Biochemist: The target is sirohydrochlorin cobaltochelatase from Betaproteobacteria: MKGIVLFGHGARNAEWVEPFHRIRAAILARVPEVPVEMGFLELMRPTFAEAVDGLVARGVTEIVVVPVFMAAGSHVKKDLPLMAAEIMERHPQLEIAIAAAVGESPQVIDAMATYILGAAG

The starting binder is a nanobody: EVQLVESGGGVVQPGRSLRLSCAASGFTVSSFPLHWVRQAPGKGLEWIGNIEIGGGTNYNPSLKSLVTISRDDSTNTLYLQMNSLRAEDTAIYYCARSFIPWGRDPSDFSSWGKGTLVTVSS

In silico complex, binder last:
């Protein structure tokens, strides 16, 4: 069974979680059968490990981690693979793959450009 | 039981095109980055390109105009289209799976197929 983790840095201000809730809800509206969790590096719950553990408890064996970042910085390139590898060591039936950061997607870039042009207009 | 099985290799004349297939089992092709790699006789491994989880493709600059990578999610199959084949394209062609989108070195690949031989010969 396949699951998704929306990965974020986390912030002290709880309001920063709301965009993740909106993204998760939009995904579930399209594919309600796919488990989707949020997972944060720090400062917010669930942590990445907690999000993965929750998916595993629901029978997920294949996780795609999508970094909700403008670009793959040090957290995405260094910390996230190490955290995923550690979790996979504890769950031998689980595989975790990391997608490109959302801000690097051509589709997302096009959407941002459209929005920015409208706001400036 | 993750498996990758290449097919479509064989003897082909220079200038012709060939499509290789990589049938995957034990995992979903859309959930992992997938790569094509080749090894010419007496040479090291050469990364050809990949397809990312989101469907974007990246290619070795020296091969970019000659190859196309695609994926069919309904048949769980990865493809390599090669055009204008030359004798120097003679190699064993492998498909491989990784867990990270920026990994292009063979040490980054978690699973490999057994390879399919392509011989370009008149």
């Amino acid at each position: 069974m396949k699951g998704i983790v929306l990965f974020g840095h986390g912030a002290r201000n709880a309001e920063w979680v709301e965009p993740f809730h909106r993204i998760r809800a939009a995904i579930l509206a399209r594919v309600p059968e796919v488990p989707v969790e949020m997972g944060f590096l720090e400062l917010m719950r669930p942590t990445f490990a907690e999000a993965v553990d929750g998916l595993v408890a629901r029978g997920v064996t294949e996780i795609v981690v999508v970094p909700v970042f403008m670009a793959a910085g040090s957290h995405v390139k260094k910390d996230l693979p190490l955290m995923a590898a550690e979790i996979m060591e504890r769950h031998p039936q689980l595989e975790i793959a990391i997608a490109a950061a959302v801000g690097e997607s051509p589709q997302v870039i096009d959407a941002m450009a459209t929005y920015i042009l409208g706001a400036a207009g | 039981e993750v498996q990758l099985v290449e097919s479509g290799g064989g003897v082909v004349q220079p200038g012709r095109s060939l499509r290789l297939s990589c049938a995957a089992s034990g995992f979903t092709v859309s959930s992992f980055p997938l790569h094509w790699v080749r090894q010419a006789p007496g040479k090291g491994l050469e990364w050809i390109g990949n397809i990312e989880i989101g469907g974007g493709t990246n290619y070795n600059p020296s091969l970019k105009s000659l190859v196309t990578i695609s994926r069919d999610d309904s048949t769980n199959t990865l493809y390599l289209q090669m055009n204008s084949l030359r004798a120097e394209d003679t190699a064993i062609y492998y498909c491989a799976r990784s867990f990270i989108p920026w990994g292009r070195d063979p040490s980054d690949f978690s699973s490999w197929g057994k390879g399919t031989l392509v011989t370009v010969s008149s």

Where do they meet?

Structural biologist: The site centers on target strand residues K2, E62, V64 and E95 to I98, with nearby loops and helix residues K77, P81, M88 and P106. All three of the binder's variable loops, CDR1 to CDR3, take part. Numbering runs sequentially along each chain, without an antibody scheme. All structures and outcomes here are computed predictions, untested by experiment. Each variant is made from and compared with the best design so far, the reference.

Biochemist: What does T28→K do in the binder's CDR1?

Structural biologist: Predicted binding is greatly reduced. T28 hydrogen-bonds to target E62 through both backbone and side chain, whereas lysine finds no lasting contact, despite its complementary charge. Binder S30 also loses its hydrogen bond to target K2, and binder S31 its bond to E62, suggesting that threonine helps position this stretch. T28 stays.

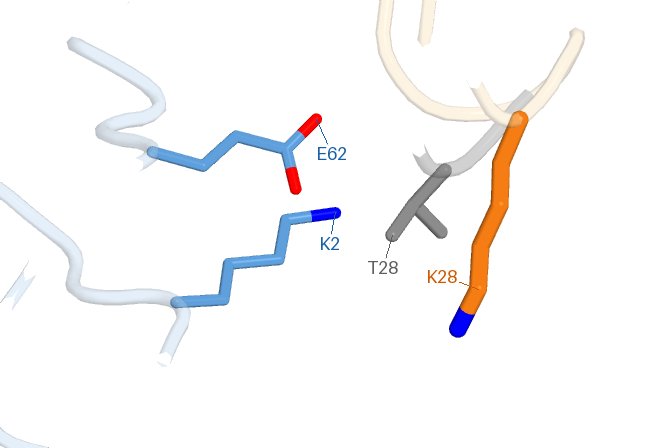
T28→K beside target K2 and E62, with the old side chain gray, the new one orange and target residues blue. Only one of the repeated predictions is pictured each time, with dashes for its possible hydrogen bonds; the text follows the consensus of the predictions, so the two can differ.

Biochemist: And G56→N, in CDR2?

Structural biologist: This variant is more likely to bind, by the model. Glycine has no stable contact with the target, while asparagine rests against P106 in a target helix, which probably extends the interface usefully. The variant becomes the reference.

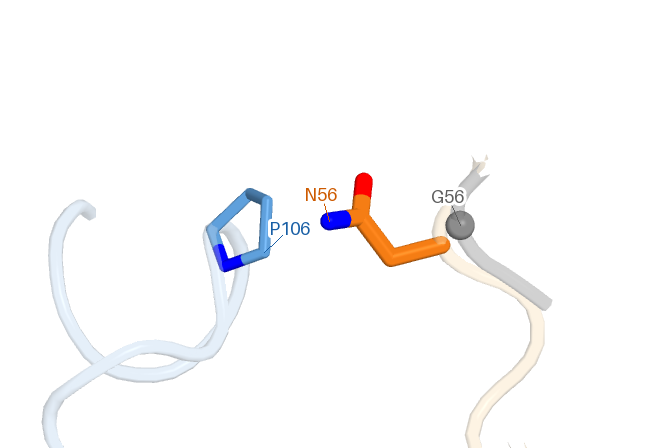
G56→N beside target P106.

Biochemist: What about F32→V in CDR1?

Structural biologist: It is predicted to destabilize the complex severely. The phenylalanine ring lies against target E62, E95 and A97, and with valine the binder cannot be placed reliably. A small branched side chain presumably cannot span that strand surface, so F32 is kept.

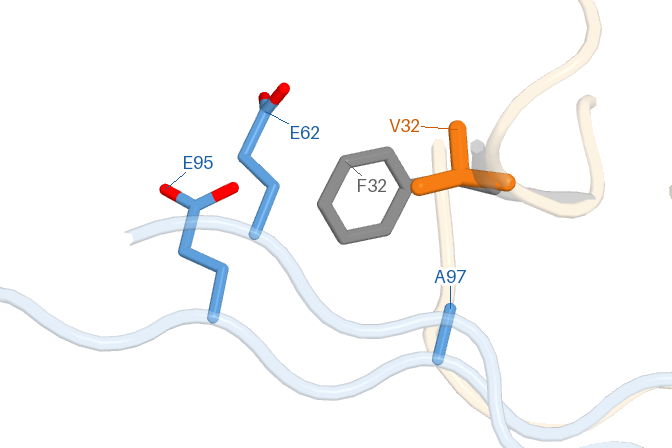
F32→V with target E62, E95 and A97.

Biochemist: How does F27→H fare in the same loop?

Structural biologist: It is expected to reduce affinity, so F27 remains. Either ring only grazes target E62 and E95. Elsewhere, binder F32 loses its contact with E62, while binder F99 gains one with target M88. The effect may be indirect, with the more polar histidine altering how CDR1 sits.

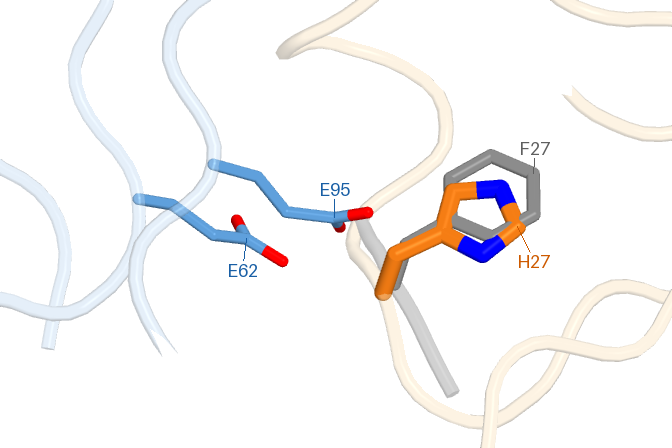
F27→H near target E62 and E95.

Biochemist: What happens with S31→N, also in CDR1?

Structural biologist: Predicted binding is improved. Serine hydrogen-bonds to target K2 and E62. Asparagine, whose amide can both donate and accept, preserves those bonds and also fits against target K2 and V64. It seems to fill more space without sacrificing polar partners. N31 joins N56 in the reference.

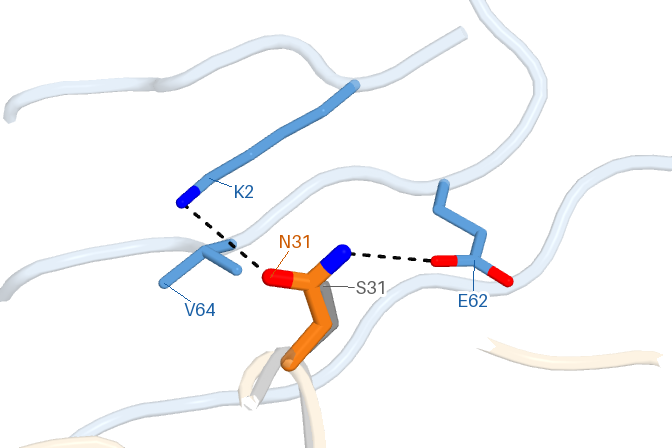
S31→N with target K2, E62 and V64.

Biochemist: And G26→M, at the start of CDR1?

Structural biologist: Predicted binding is essentially unchanged. Glycine only brushes target E62, and methionine does no more, so its long hydrophobic side chain apparently finds nothing to cover. The reference keeps G26.

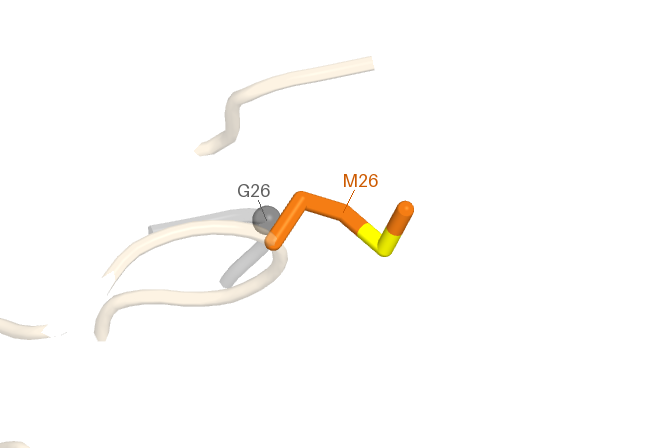
G26→M, with no target residue close enough to be drawn.

Biochemist: In CDR3, what does R97→H do?

Structural biologist: The variant is far less likely to bind, by the model. Binder R97 forms a salt bridge with target E95, and with histidine no dependable arrangement of the complex emerges. Histidine is shorter and mostly uncharged at neutral pH, so it probably cannot sustain that pairing. R97 is retained.

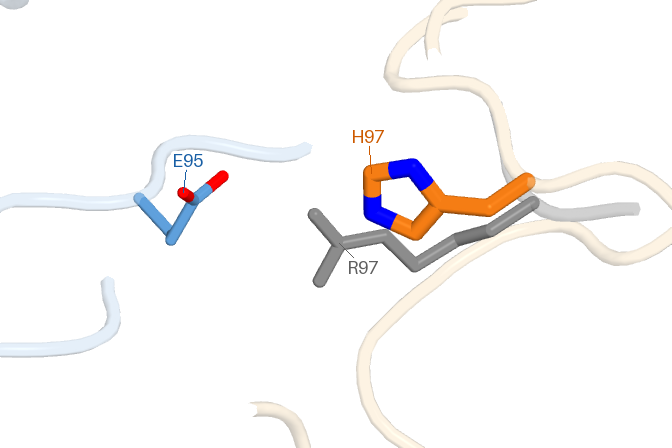
R97→H beside target E95.

Biochemist: Back in CDR1, what about G26→N?

Structural biologist: Expected affinity stays about the same. Asparagine, like glycine, hardly reaches target E62. With neither a polar nor a hydrophobic replacement making a difference, this position looks peripheral, and it remains glycine.

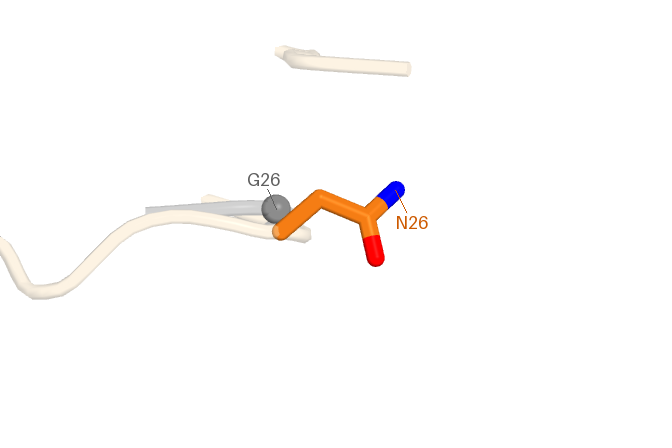
G26→N, with no target residue near enough to show.

Biochemist: What comes of I53→V in CDR2?

Structural biologist: Predicted binding is reduced. Isoleucine covers a hydrophobic patch formed by target V64, A97 and A99, while valine, one carbon smaller, reaches only V64. The lost coverage is the likely cost, and I53 stays.

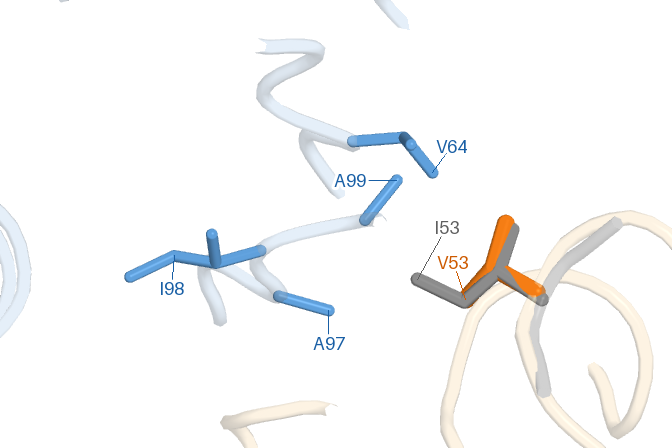
I53→V with target V64, A97, I98 and A99.

Biochemist: And F99→I in CDR3?

Structural biologist: That replacement is predicted to destabilize the complex. The backbone hydrogen bond to the backbone of target I98 survives, but the side chain's contact shifts from target E95 to I96. A flat ring may suit this surface better than a branched chain does. The binder keeps F99.

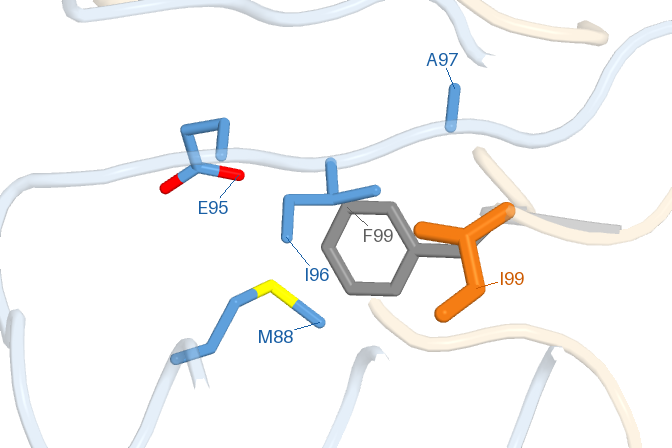
F99→I among target M88, E95, I96 and A97.

Biochemist: How does N56→Y do in CDR2?

Structural biologist: It is expected to reduce affinity sharply. Asparagine sits against target P106, whereas the tyrosine variant has no trustworthy placement on the target. The ring may be too bulky beside that helix, and it is not adopted.

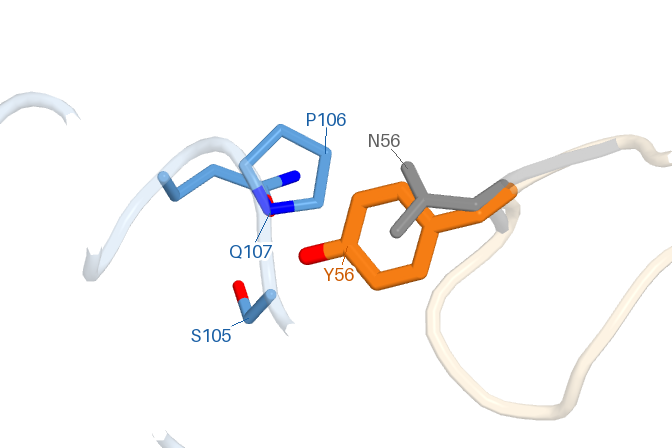
N56→Y laid onto the reference's pose, near target S105, P106 and Q107.

Biochemist: And N56→F?

Structural biologist: Predicted binding is again greatly reduced, and the complex in which N56 meets target P106 gives way to an uncertain one. Phenylalanine lacks tyrosine's hydroxyl, which points toward their shared ring as the difficulty. N56 stays.

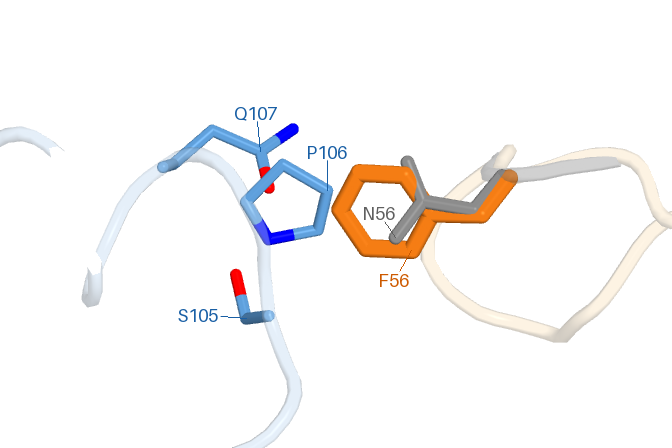
N56→F laid onto the reference's pose, with target S105, P106 and Q107.

Biochemist: What about N56→E?

Structural biologist: This variant is also much less likely to bind, by the model. Its position is too uncertain to say what becomes of the contact with target P106. Glutamate has no ring, but it is longer than asparagine and charged. Together, the replacements suggest a preference for a small, neutral residue, and the reference retains asparagine.

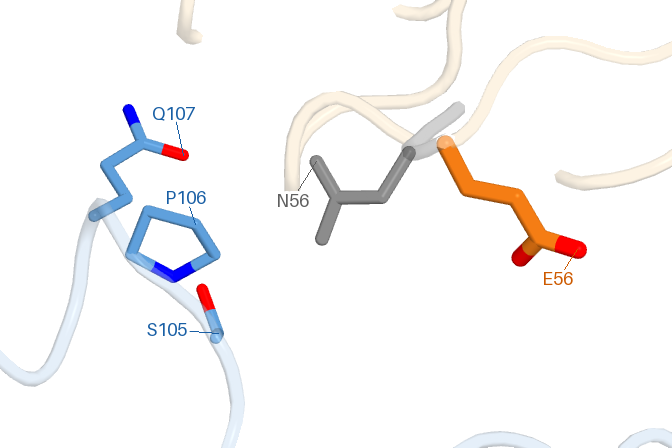
N56→E near target S105, P106 and Q107.

Biochemist: What does E52→A do in that loop?

Structural biologist: It is predicted to destabilize the complex greatly. Binder E52 makes only glancing contact with target A100, yet the alanine variant cannot be placed with confidence. The contacts do not explain so large an effect. Glutamate might support the binder's own loop shape, and it is kept.

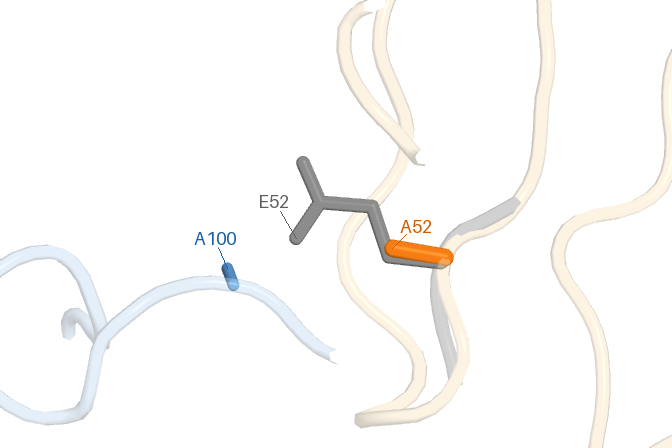
E52→A laid onto the reference's pose, beside target A100.

Biochemist: And next door, I53→F?

Structural biologist: Expected affinity falls steeply. Isoleucine fits against target V64, A97 and A99, while phenylalanine leaves the binding arrangement unresolved. Taken with valine, this suggests a patch with a narrow size preference, underfilled by one replacement and crowded by the other. I53 remains.

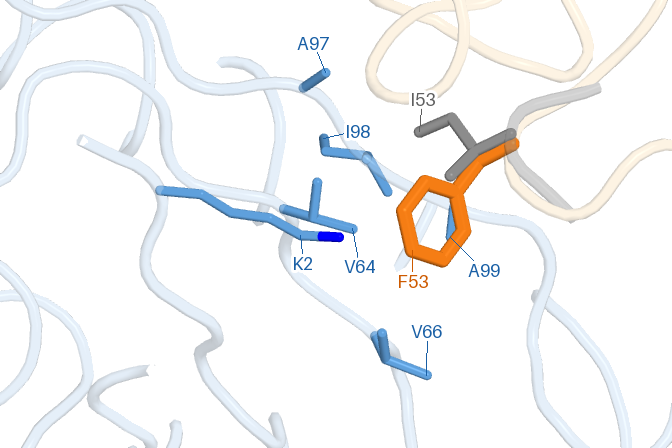
I53→F laid onto the reference's pose, among target K2, V64, V66, A97, I98 and A99.

Biochemist: What happens with P33→H in CDR1?

Structural biologist: It is expected to enhance affinity. Proline only skims target A97 and I98, whereas histidine hydrogen-bonds to the backbone of I98, something proline's side chain cannot do. Binder W102 loses its contact with I98, but the new bond plausibly outweighs that. H33 is carried forward in the reference.

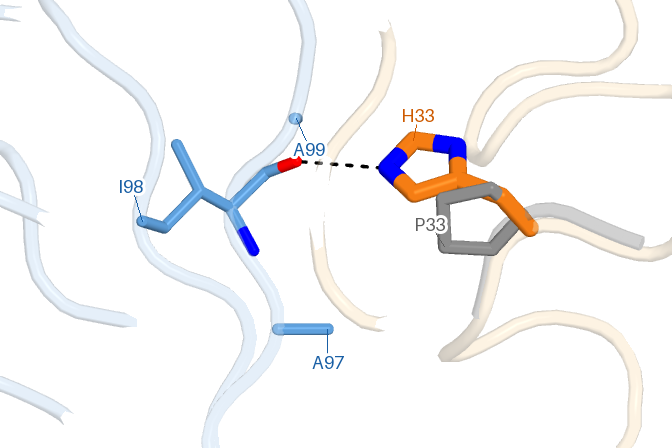
P33→H with target A97, I98 and A99.

Biochemist: How about N31→T in the same loop?

Structural biologist: Predicted binding is reduced. Threonine still lies against target K2 and V64, but asparagine's hydrogen bonds to target K2 and E62 are gone. Serine makes those bonds too, so threonine's branching may hold its hydroxyl in a less useful orientation. N31 stays.

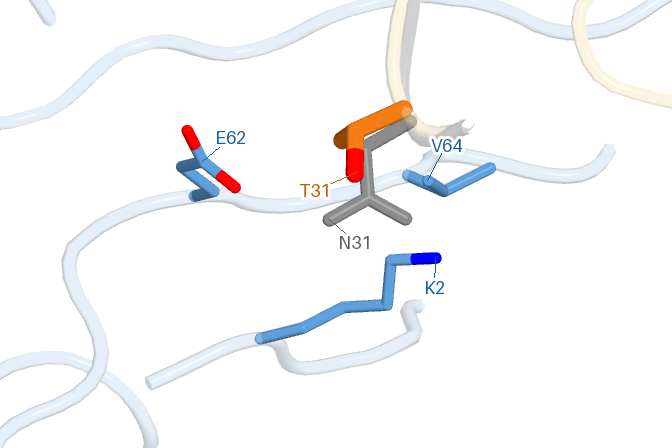
N31→T with target K2, E62 and V64.

Biochemist: And I100→V in CDR3?

Structural biologist: The variant is about as likely to bind as the reference, by the model. Isoleucine rests on target P81, while the shorter valine scarcely reaches target P81 and I98. That contact appears to contribute little, and the reference keeps I100.

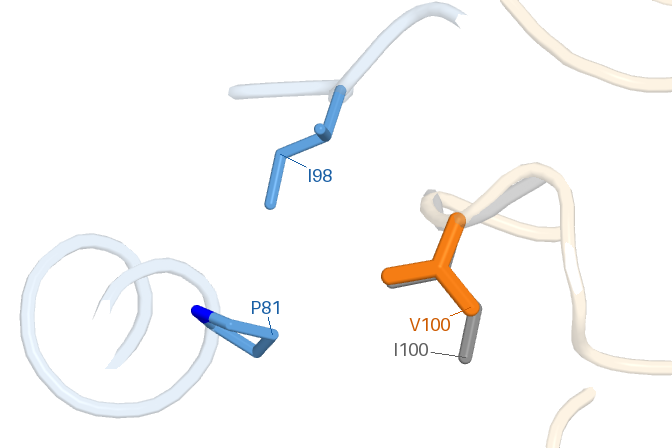
I100→V near target P81 and I98.

Biochemist: Which design comes out best overall?

Structural biologist: The one combining S31→N, P33→H and G56→N, whose predicted binding is greatly improved over the start, with a confidently modelled interface: EVQLVESGGGVVQPGRSLRLSCAASGFTVSNFHLHWVRQAPGKGLEWIGNIEIGGNTNYNPSLKSLVTISRDDSTNTLYLQMNSLRAEDTAIYYCARSFIPWGRDPSDFSSWGKGTLVTVSS

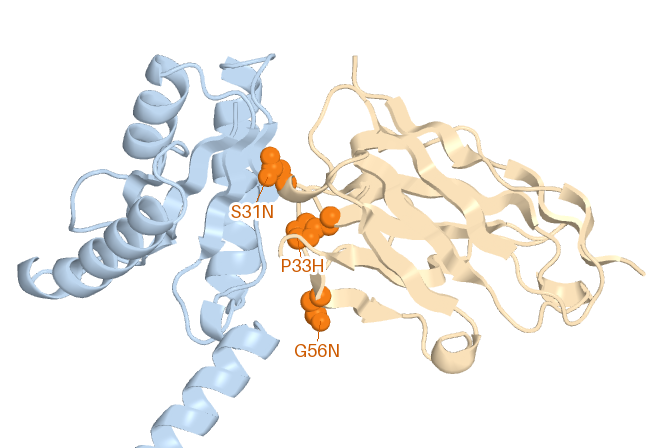
The whole final complex, with the target pale blue, the binder pale orange and side chains that differ from the start as orange spheres.

Biochemist: So what does this target want from a binder?

Structural biologist: The predictions favor precise polar pairing along the target's strands. Binder T28 and N31 supply compact hydrogen-bonding groups for target E62, with N31 also engaging K2. Binder R97 offers a long, positive side chain to target E95, while binder H33 and the backbone of F99 bond to the backbone of target I98.

Around those bonds, they favor closely matched shapes: aromatic rings at binder positions 32 and 99, isoleucine at 53 against target V64 and A99, and a small neutral amide at 56 beside target P106. Binder P101 contacts target I98 and A100, and binder W102 contacts target K77 and P81, though no variant probes either position.

The replacements to avoid, by the model, are lysine at binder position 28, threonine at 31, valine at 32, histidine at 97, isoleucine at 99, a size change at 53, and rings or glutamate at 56. Binder positions 26 and 100 tolerate the replacements tried, but sparse contact does not guarantee such freedom: F27 and E52 hardly meet the target, and the predictions favor keeping both.